# Antibody Fv design against a Mycobacteriaceae DUF2188 domain-containing protein

Target sequence: MTTKWDVVVIEPTDPGITKPSDEELQATTIDGADEADARQIYADRLRATENRPHTAVQLRCEGRIIEHWPPR

Starting Fv, numbered sequentially along each chain: VH: QVQLQESGPGLVKPSETLSLTCTVSGGSISNRRWSWIRQPPGKGLEWIGYIESGGSSNYNPSLKSRVTISVDTSKKQFSLKLSSVTAADTAVYYCARLKILYWGLAVGIWGQGTMVTVSS VL: QSALTQPASVSGSPGQSITISCTGTSSDIGGDYPVSWYQQHPGKAPKFMIYDDSDRPSGVSNRFSGSKSGNTASLTISGLQAEDEADYYCSSYTNNNRLAFGGGTKLTVL

Backbone model:
């Protein structure tokens, strides 16, 4: 049984949105080969989204959120 | 305006495989989560599972051994196969698009539903 | 970590307010996972009414409001109208990446 690790990027479907509360979000999932790979992907995606408002990044294990940026 | 339409046989024999297709119109299939939900007559809603547009799936553990959800992005369709059916699988089956939330999911768009009866 | 608990039925008179409760566990509502609500008239598909605990999709009347505290979410319908008579389902995302549904509440408007 292989533990599944992945990274999810959550962002508005319309890049012109300033407030996505009533707008559609989309989710892109990026599979990690293992935990270490997924954590590296997570770090890379945080840097890639640094200047994009309304973007969230999650590190997941078996679908559970392990890390979420921004934090609650 | 996104619309979802279920199609497939309304009658399935016990021990056979229930097979349904959902056709998506008026919207993008990419970067979404597509779900099946069912409702036995006079009963409540039961989430079956979802598939991400990239092919990764997530199933209700109570059904996981019998469920396959698939997506065909080129046809803008996704499907449900439920194997080894019994009378307990008689229900209205809804296809749905999940609304992605920062901390979870909701069911944002529902199909009309299609009744599937399992009977010999 | 099973289905969410709702009362089987509630009733109210036109113009009144009513509240439907939805109780879960630390694995879902109590873990502060988002709650949604659906309205279903007989023979119809469910209608998306509330998401993320208290947000309304476009086109949903502000007579419908949602709230959450601890393990319990609530749907409040103010100014009851005859067309509000329907079944209402709550749902919560869970810590195991599932969607849980409540058993449903039949609202009767007298």
């Amino acid at each position: 049984m292989t533990t599944k690790w992945d990274v999810v990027v959550i962002e508005p479907t319309d890049p012109g949105i300033t407030k996505p509360s009533d707008e559609e979000l989309q989710a892109t999932t990026i599979d990690g080969a293992d935990e270490a790979d997924a954590r590296q992907i997570y770090a890379d995606r945080l840097r890639a989204t640094e200047n994009r408002p309304h973007t969230a990044v999650q590190l997941r294990c078996e679908g559970r959120i392990i890390e979420h940026w921004p934090p609650r | 305006q996104v619309q979802l339409q279920e199609s497939g046989p309304g009658l399935v024999k016990p021990s056979e495989t229930l097979s349904l297709t959902c056709t998506v119109s008026g919207g993008s299939i990419s970067n979404r989560r597509w779900s099946w939900i069912r409702q036995p007559p006079g009963k409540g809603l039961e989430w079956i599972g979802y598939i991400e547009s990239g092919g990764s799936s997530n199933y209700n553990p109570s059904l996981k051994s019998r469920v396959t959800i698939s997506v065909d992005t080129s046809k803008k369709q996704f499907s449900l196969k439920l194997s080894s059916v019994t009378a307990a699988d008689t229900a209205v089956y809804y296809c749905a698009r999940l609304k992605i939330l920062y901390w979870g999911l909701a069911v944002g768009i529902w199909g009309q539903g299609t009744m599937v009866t399992v009977s010999s | 970590q099973s289905a969410l608990t709702q009362p089987a039925s509630v009733s109210g008179s036109p113009g009144q307010s009513i509240t439907i409760s939805c109780t879960g566990t630390s694995s879902d509502i109590g873990g502060d996972y988002p709650v949604s609500w659906y309205q279903q008239h007989p023979g119809k598909a469910p209608k998306f009414m509330i998401y993320d605990d208290s947000d309304r999709p476009s086109g949903v009347s502000n007579r419908f409001s949602g709230s959450k505290s601890g393990n319990t979410a609530s749907l409040t319908i103010s100014g009851l109208q005859a067309e509000d008579e329907a079944d209402y389902y709550c749902s919560s995302y869970t810590n195991n990446n599932r969607l849980a549904f409540g058993g449903g509440t039949k609202l009767t408007v007298l």

All structures and binding changes described here were predicted by a computational model rather than measured.

## Round 1: Heavy-chain Y102W

For the Y102W variant, predicted affinity fell sharply relative to the starting design. Tyr102, in CDR-H3, had nestled against target Ile10, Leu25, His54 and Ala56 and hydrogen-bonded to the His54 backbone, while its own backbone bonded to target Gln58 and His68. With tryptophan, the model found no reliable binding mode, suggesting that the double ring was too bulky for this site.

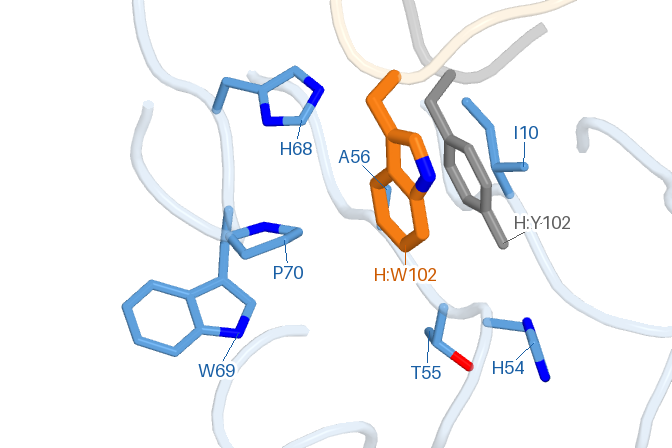
Heavy-chain Y102W near target Ile10, His54, Ala56 and His68, with the old side chain in gray, the new one in orange and target residues in blue. Each close-up shows one of several predicted models, with close polar atoms joined by dashes; the description keeps to bonds found in a majority of the models.

## Round 2: Heavy-chain R32Q+E52H

Introducing R32Q+E52H greatly lowered predicted binding. Arg32 in CDR-H1 had hydrogen-bonded to the backbone of target Leu25, and Glu52 in CDR-H2 had engaged target Thr29 and formed a salt bridge with target Arg60. Both charges were removed, and the variant could not be placed with confidence, so the two effects could not be separated.

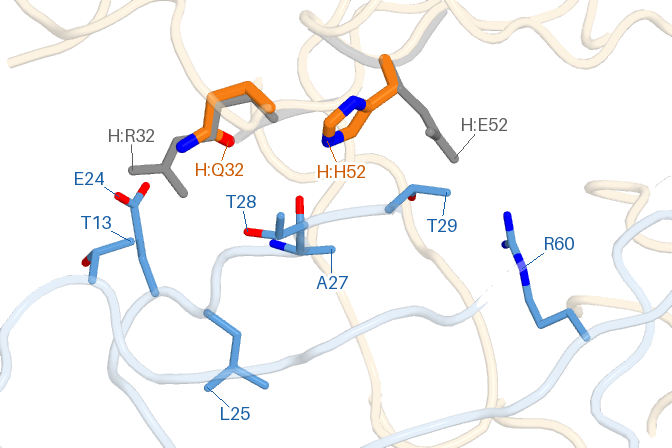
Heavy-chain R32Q+E52H laid onto the earlier design's pose, near target Leu25, Thr29 and Arg60.

## Round 3: Heavy-chain R97Y

With R97Y, the binder was expected to bind less avidly. Arg97, at the base of CDR-H3, had no stable target contact, and tyrosine only grazed target Glu24. Elsewhere, heavy-chain Tyr102 lost contact with target Ile10, and light-chain Asn97 with target Gly63. The arginine may have supported the loop or complemented the acidic surface nearby.

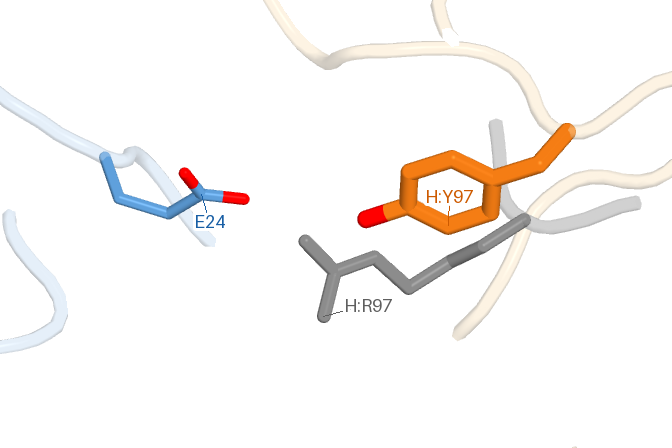
Heavy-chain R97Y beside target Glu24.

## Round 4: Heavy-chain R32H+L101Y

In predicted binding, R32H+L101Y was a large step backward from the working design, still the starting Fv. Histidine replaced the arginine that reached the target Leu25 backbone, and tyrosine enlarged a CDR-H3 residue that had only brushed target Ile10 and Leu25. No dependable complex emerged. Both variants lacking Arg32 had fared badly, but each carried a second mutation.

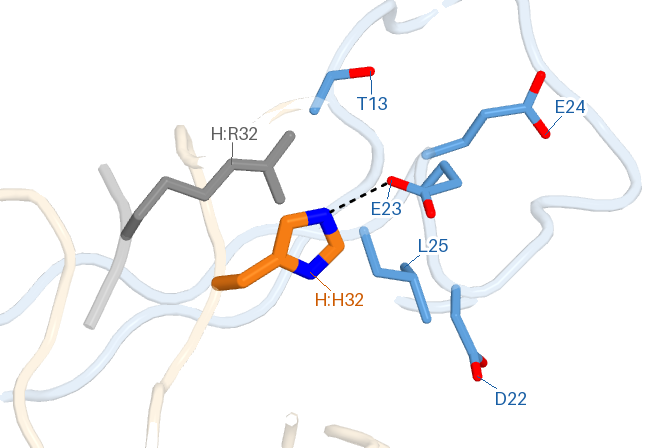
Heavy-chain R32H near target Glu23, Glu24 and Leu25.

## Round 5: Heavy-chain I100F+W103Y

Against the working design, I100F+W103Y was predicted to make a far poorer binder. Ile100 had rested on target Ile10, Leu25, Gln26 and Ala27, and Trp103 on target His68 and Arg72. With both CDR-H3 residues reshaped, the binding mode became uncertain, leaving no trustworthy contacts to explain the drop.

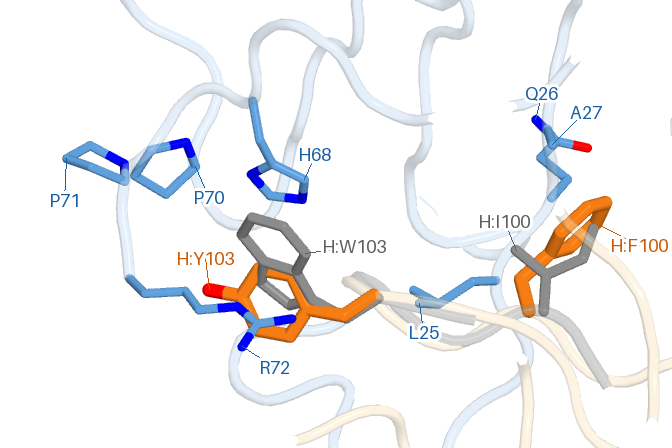
Heavy-chain I100F+W103Y laid onto the earlier design's pose, near target Leu25, Ala27, His68 and Arg72.

## Round 6: Heavy-chain S56N+Y102H

For the S56N+Y102H variant, computed affinity dropped steeply. Ser56 in CDR-H2 had hydrogen-bonded to target Lys4, and Tyr102 had covered the patch around target Leu25 and Ala56. The model could not settle on a complex. A polar imidazole may have suited that partly nonpolar patch poorly, although this pair did not isolate its effect.

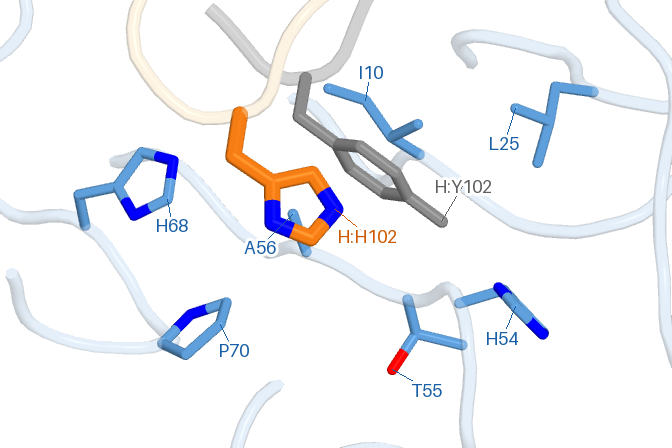
Heavy-chain Y102H near target Ile10, Leu25, His54 and Ala56.

## Round 7: Heavy-chain Y102I

Introducing Y102I raised predicted binding, and the variant became the working design. Isoleucine gave up target Ile10 and the hydrogen bonds to target His54 and Gln58. It kept the packing on target Leu25, His54 and Ala56 and the backbone bond to His68, and added Thr55 and Pro70. A compact, branched side chain seemed to fit here better than a ring.

Other contacts shifted too. Heavy-chain Asn31 settled against target Ala27, and heavy-chain Trp103 bonded to the target Pro70 backbone. Light-chain Tyr33 gained packing on target Arg72, while light-chain Asp32 lost its salt bridge to that residue.

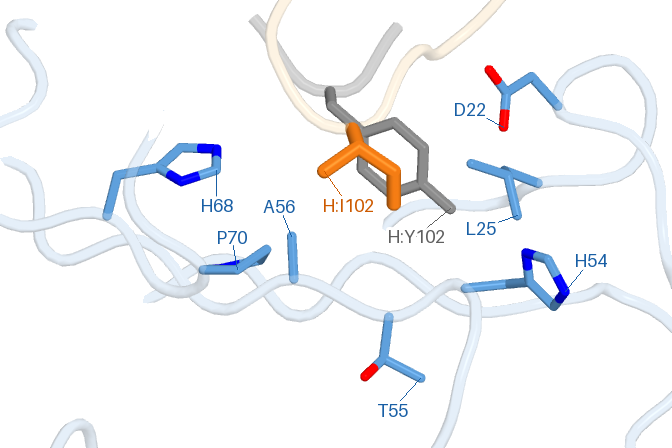
Heavy-chain Y102I among target Leu25, His54, Thr55, Ala56 and Pro70.

## Round 8: Heavy-chain E52H

With E52H, the binder was expected to hold the target far less avidly. Histidine still hydrogen-bonded to target Arg60, but the salt bridge and the bond to target Thr29 were gone. A largely neutral ring appeared to be a poor substitute for a carboxylate facing arginine, which may also have contributed to the result in round 2.

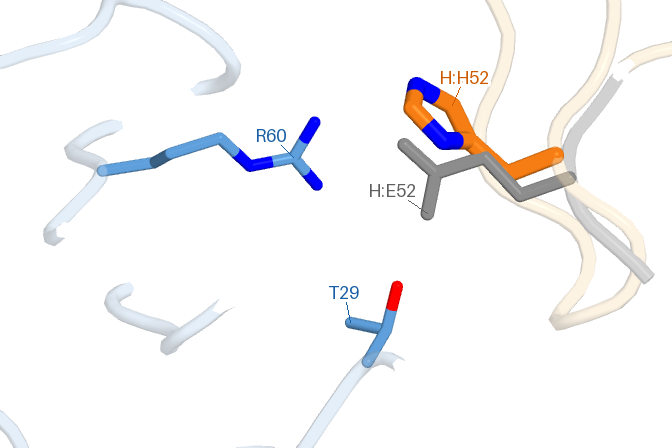
Heavy-chain E52H beside target Thr29 and Arg60.

## Round 9: Heavy-chain W103Y

In terms of predicted binding, W103Y was an improvement, and it joined Y102I in the working design. Tryptophan had lain against target His68, Pro70, Pro71 and Arg72 and bonded to the Pro70 backbone. Tyrosine gave up the proline packing but kept the rest, adding a hydrogen bond to the Pro71 backbone and another from its own backbone to Arg72. The exposed backbone at the target's C-terminal end seemed to favor a smaller ring with a hydroxyl.

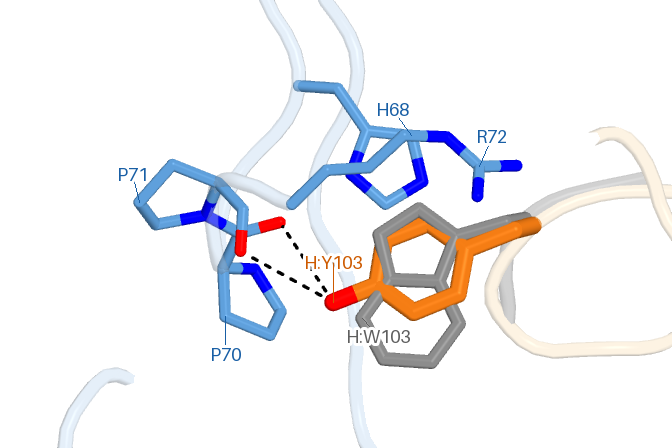
Heavy-chain W103Y beside target His68, Pro70, Pro71 and Arg72.

## Round 10: Heavy-chain I102W

Against the working design, I102W was predicted to leave a much poorer binder. Ile102 had fitted against target Leu25, His54, Thr55 and Ala56, whereas tryptophan gave no credible bound structure. This repeated round 1 in a different background and strengthened the inference that space here was limited.

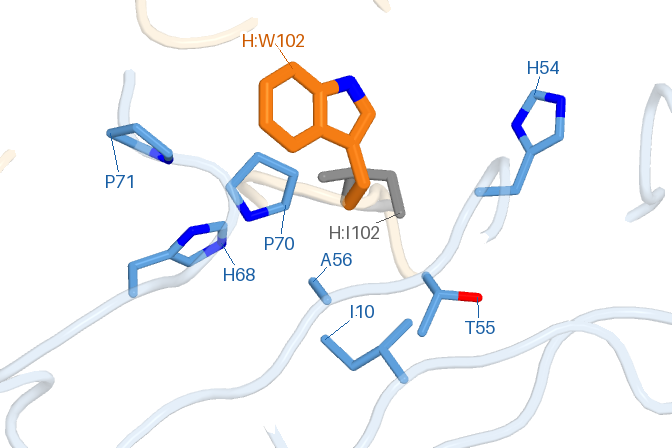
Heavy-chain I102W near target His54, Thr55, Ala56 and Pro70.

## Round 11: Heavy-chain Y103W + light-chain Y51D

For this variant, modelled affinity fell far below that of the working design. Restoring Trp103 recovered packing on target Pro70 but lost the hydrogen bonds to target Pro71 and Arg72. In the light-chain framework, Tyr51 had bonded to the backbone of target Ser21, while aspartate put a negative charge near target Asp22.

Heavy-chain Arg32 and Arg97 also lost the salt bridges they had by then formed with target Glu24. Round 9 had already favored tyrosine at 103, and charge repulsion plausibly added to the cost.

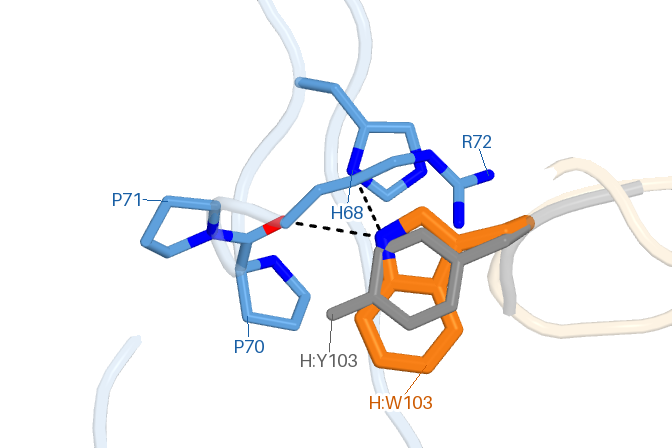
Heavy-chain Y103W beside target His68, Pro70, Pro71 and Arg72.

## Round 12: Heavy-chain I102Y

Introducing I102Y lowered computed binding by a wide margin. The original tyrosine regained its bond to the target His54 backbone but, unlike isoleucine, did not pack on target Ala56. Heavy-chain Tyr103 lost its bond to target Pro71, heavy-chain Lys99 its bond to target Glu23, and heavy-chain Asn31 its packing on target Ala27. The ring apparently disturbed more than its hydrogen bond repaid.

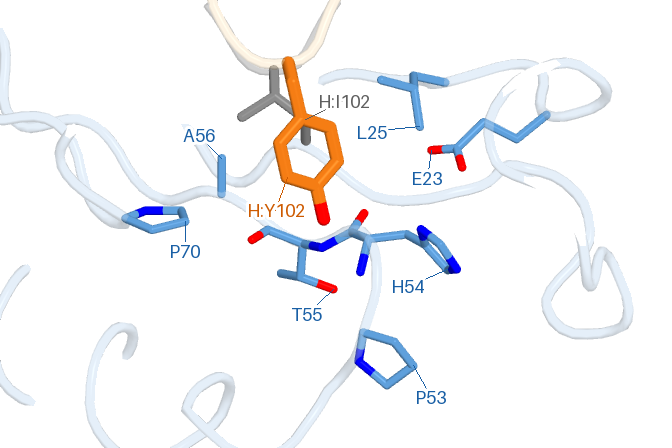
Heavy-chain I102Y among target Leu25, His54, Thr55 and Ala56.

## Round 13: Heavy-chain N31K+R33Y

With N31K+R33Y, the binder was predicted to bind more avidly, and both CDR-H1 mutations entered the working design. Lys31 kept the backbone-to-backbone hydrogen bond that Asn31 had made with target Ala27, and shifted its packing from Ala27 to Gln26. Tyr33 lay against target Ala27, replacing an arginine that had sat close to the like-charged target Arg60. Relief of repulsion and new packing were both plausible causes, but neither mutation was tested alone.

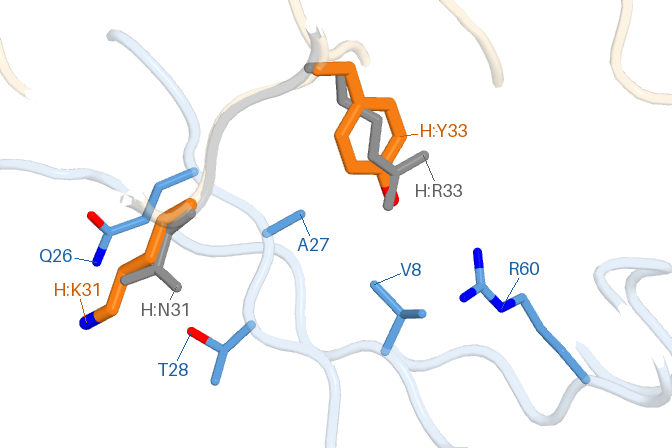
Heavy-chain N31K+R33Y near target Gln26, Ala27 and Arg60.

## Round 14: Heavy-chain S56N

In predicted binding, S56N was neither a clear gain nor a clear loss, and Ser56 stayed. Asparagine gave up the hydrogen bond to target Lys4 and only skimmed target Arg60 and Gly63. That bond therefore seemed to matter little, which pointed toward Y102H as the likelier problem in round 6.

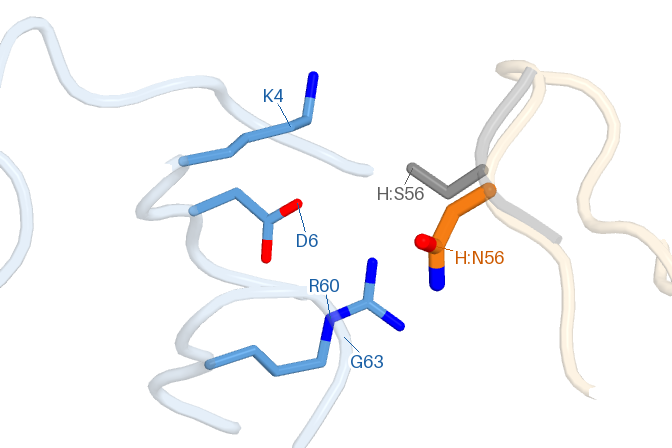
Heavy-chain S56N near target Lys4, Arg60 and Gly63.

## Round 15: Heavy-chain L101I + light-chain D32V

Against the working design, this pair was predicted to give a poorer binder. Leu101 had lightly touched target Ile10 and Leu25, and isoleucine reached only Leu25. In CDR-L1, Val32 sat more closely against target Arg72 than aspartate had. However, light-chain Gly31 lost its backbone bond to Arg72, and light-chain Asn97 its packing on target Ile65. These losses may have outweighed the new contact, but could not be assigned to either mutation.

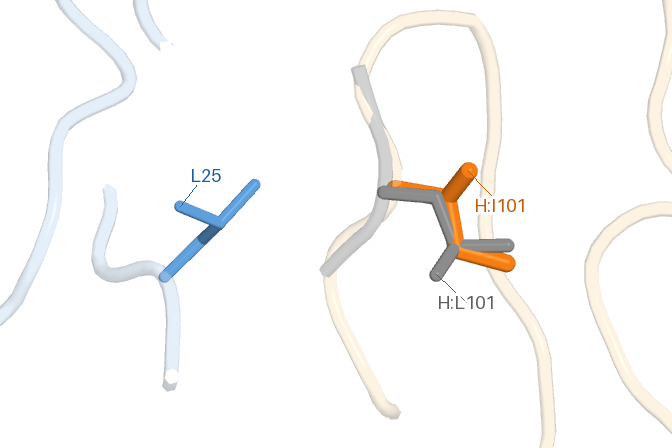
Heavy-chain L101I beside target Leu25.

## Round 16: Heavy-chain I100F

For the I100F variant, predicted affinity stayed about level, and Ile100 was retained. Phenylalanine kept target Leu25, Gln26 and Ala27 but lost Ile10. Heavy-chain Lys31 gained packing on target Ala27, while heavy-chain Ile102 lost it on target Leu25, an apparently even trade. Both mutations from round 5 had now been tolerated in later backgrounds, so that result may have depended on Tyr102 or other surrounding residues.

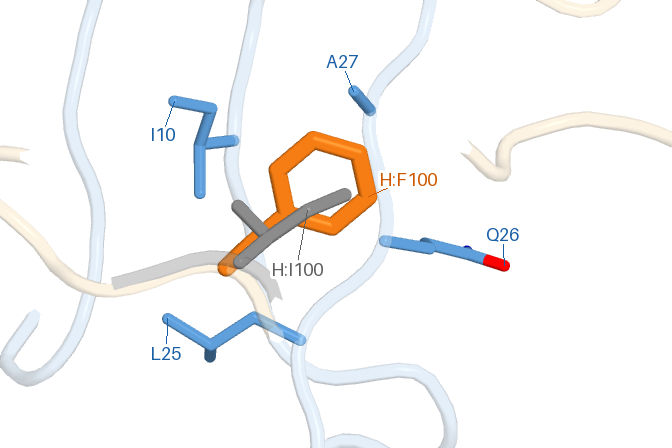
Heavy-chain I100F near target Ile10, Leu25, Gln26 and Ala27.

## Round 17: Light-chain D32K

Introducing D32K left modelled binding essentially intact, and the mutation was not kept. Aspartate and lysine each made only glancing contact with target Arg72. With the starting salt bridge gone since round 7, charge at this position appeared to matter little.

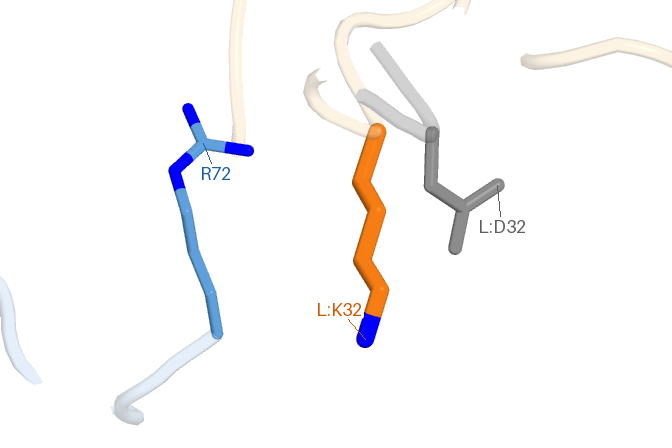
Light-chain D32K beside target Arg72.

## Round 18: Heavy-chain I100Y

With I100Y, the binder was expected to bind much less avidly. Like isoleucine, tyrosine packed against target Ile10, Leu25, Gln26 and Ala27, but heavy-chain Ile102 lost contact with target Leu25 and Thr55. Heavy-chain Arg97 switched its salt bridge from target Glu24 to Glu23, and new hydrogen bonds to the target backbone did not compensate. Since phenylalanine had been tolerated, the hydroxyl was the likely cause, perhaps by crowding the loop or burying a polar group.

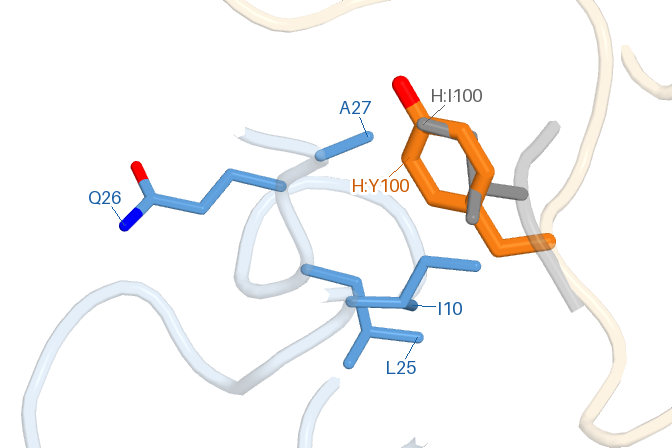
Heavy-chain I100Y near target Ile10, Leu25, Gln26 and Ala27.

## Final design

The best design came from round 13 and carried heavy-chain N31K+R33Y+Y102I+W103Y, with the light chain unchanged. It had a confidently modelled interface and was predicted to bind far better than the starting Fv.

Final sequence: VH: QVQLQESGPGLVKPSETLSLTCTVSGGSISKRYWSWIRQPPGKGLEWIGYIESGGSSNYNPSLKSRVTISVDTSKKQFSLKLSSVTAADTAVYYCARLKILIYGLAVGIWGQGTMVTVSS VL: QSALTQPASVSGSPGQSITISCTGTSSDIGGDYPVSWYQQHPGKAPKFMIYDDSDRPSGVSNRFSGSKSGNTASLTISGLQAEDEADYYCSSYTNNNRLAFGGGTKLTVL

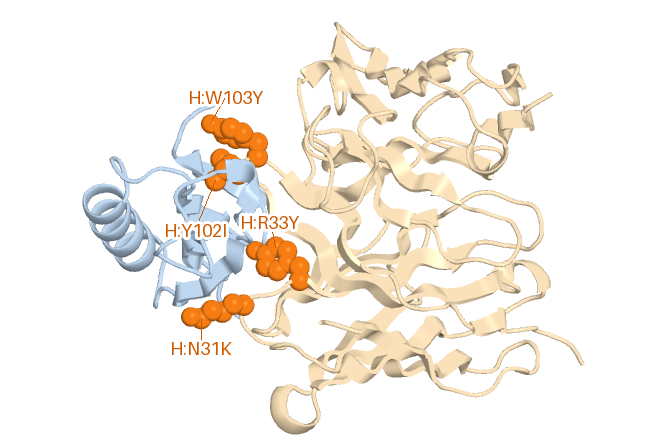
The whole final complex, with the target in pale blue, the binder in pale orange and side chains that differ from the start as orange spheres.

## What the target wants from a binder

The predictions favored an interface centered on CDR-H3. Heavy-chain position 100 suited isoleucine or phenylalanine against target Leu25 to Ala27, but not tyrosine. Position 102 did best with a compact aliphatic side chain against target Leu25 and His54 to Ala56, and every aromatic tried there fared worse. At 103, tyrosine was preferred to tryptophan, packing on target His68 and Arg72 while bonding to the nearby backbone.

Around this core, the predictions favored complementary charge. Heavy-chain Glu52 paired with target Arg60, and heavy-chain Arg97 and Lys99 with target Glu24. Heavy-chain Lys31 and Tyr33 together suited target Gln26 and Ala27. Heavy-chain Ser56 and light-chain Asp32 each tolerated a substitution without benefit.

The changes to avoid, by these predictions, were rings at heavy-chain 102, tyrosine at 100, and loss of the charge at 52 or 97. Evidence from paired mutations also cautioned against replacing heavy-chain Arg32 or Leu101, or placing an acid at light-chain 51 near target Asp22.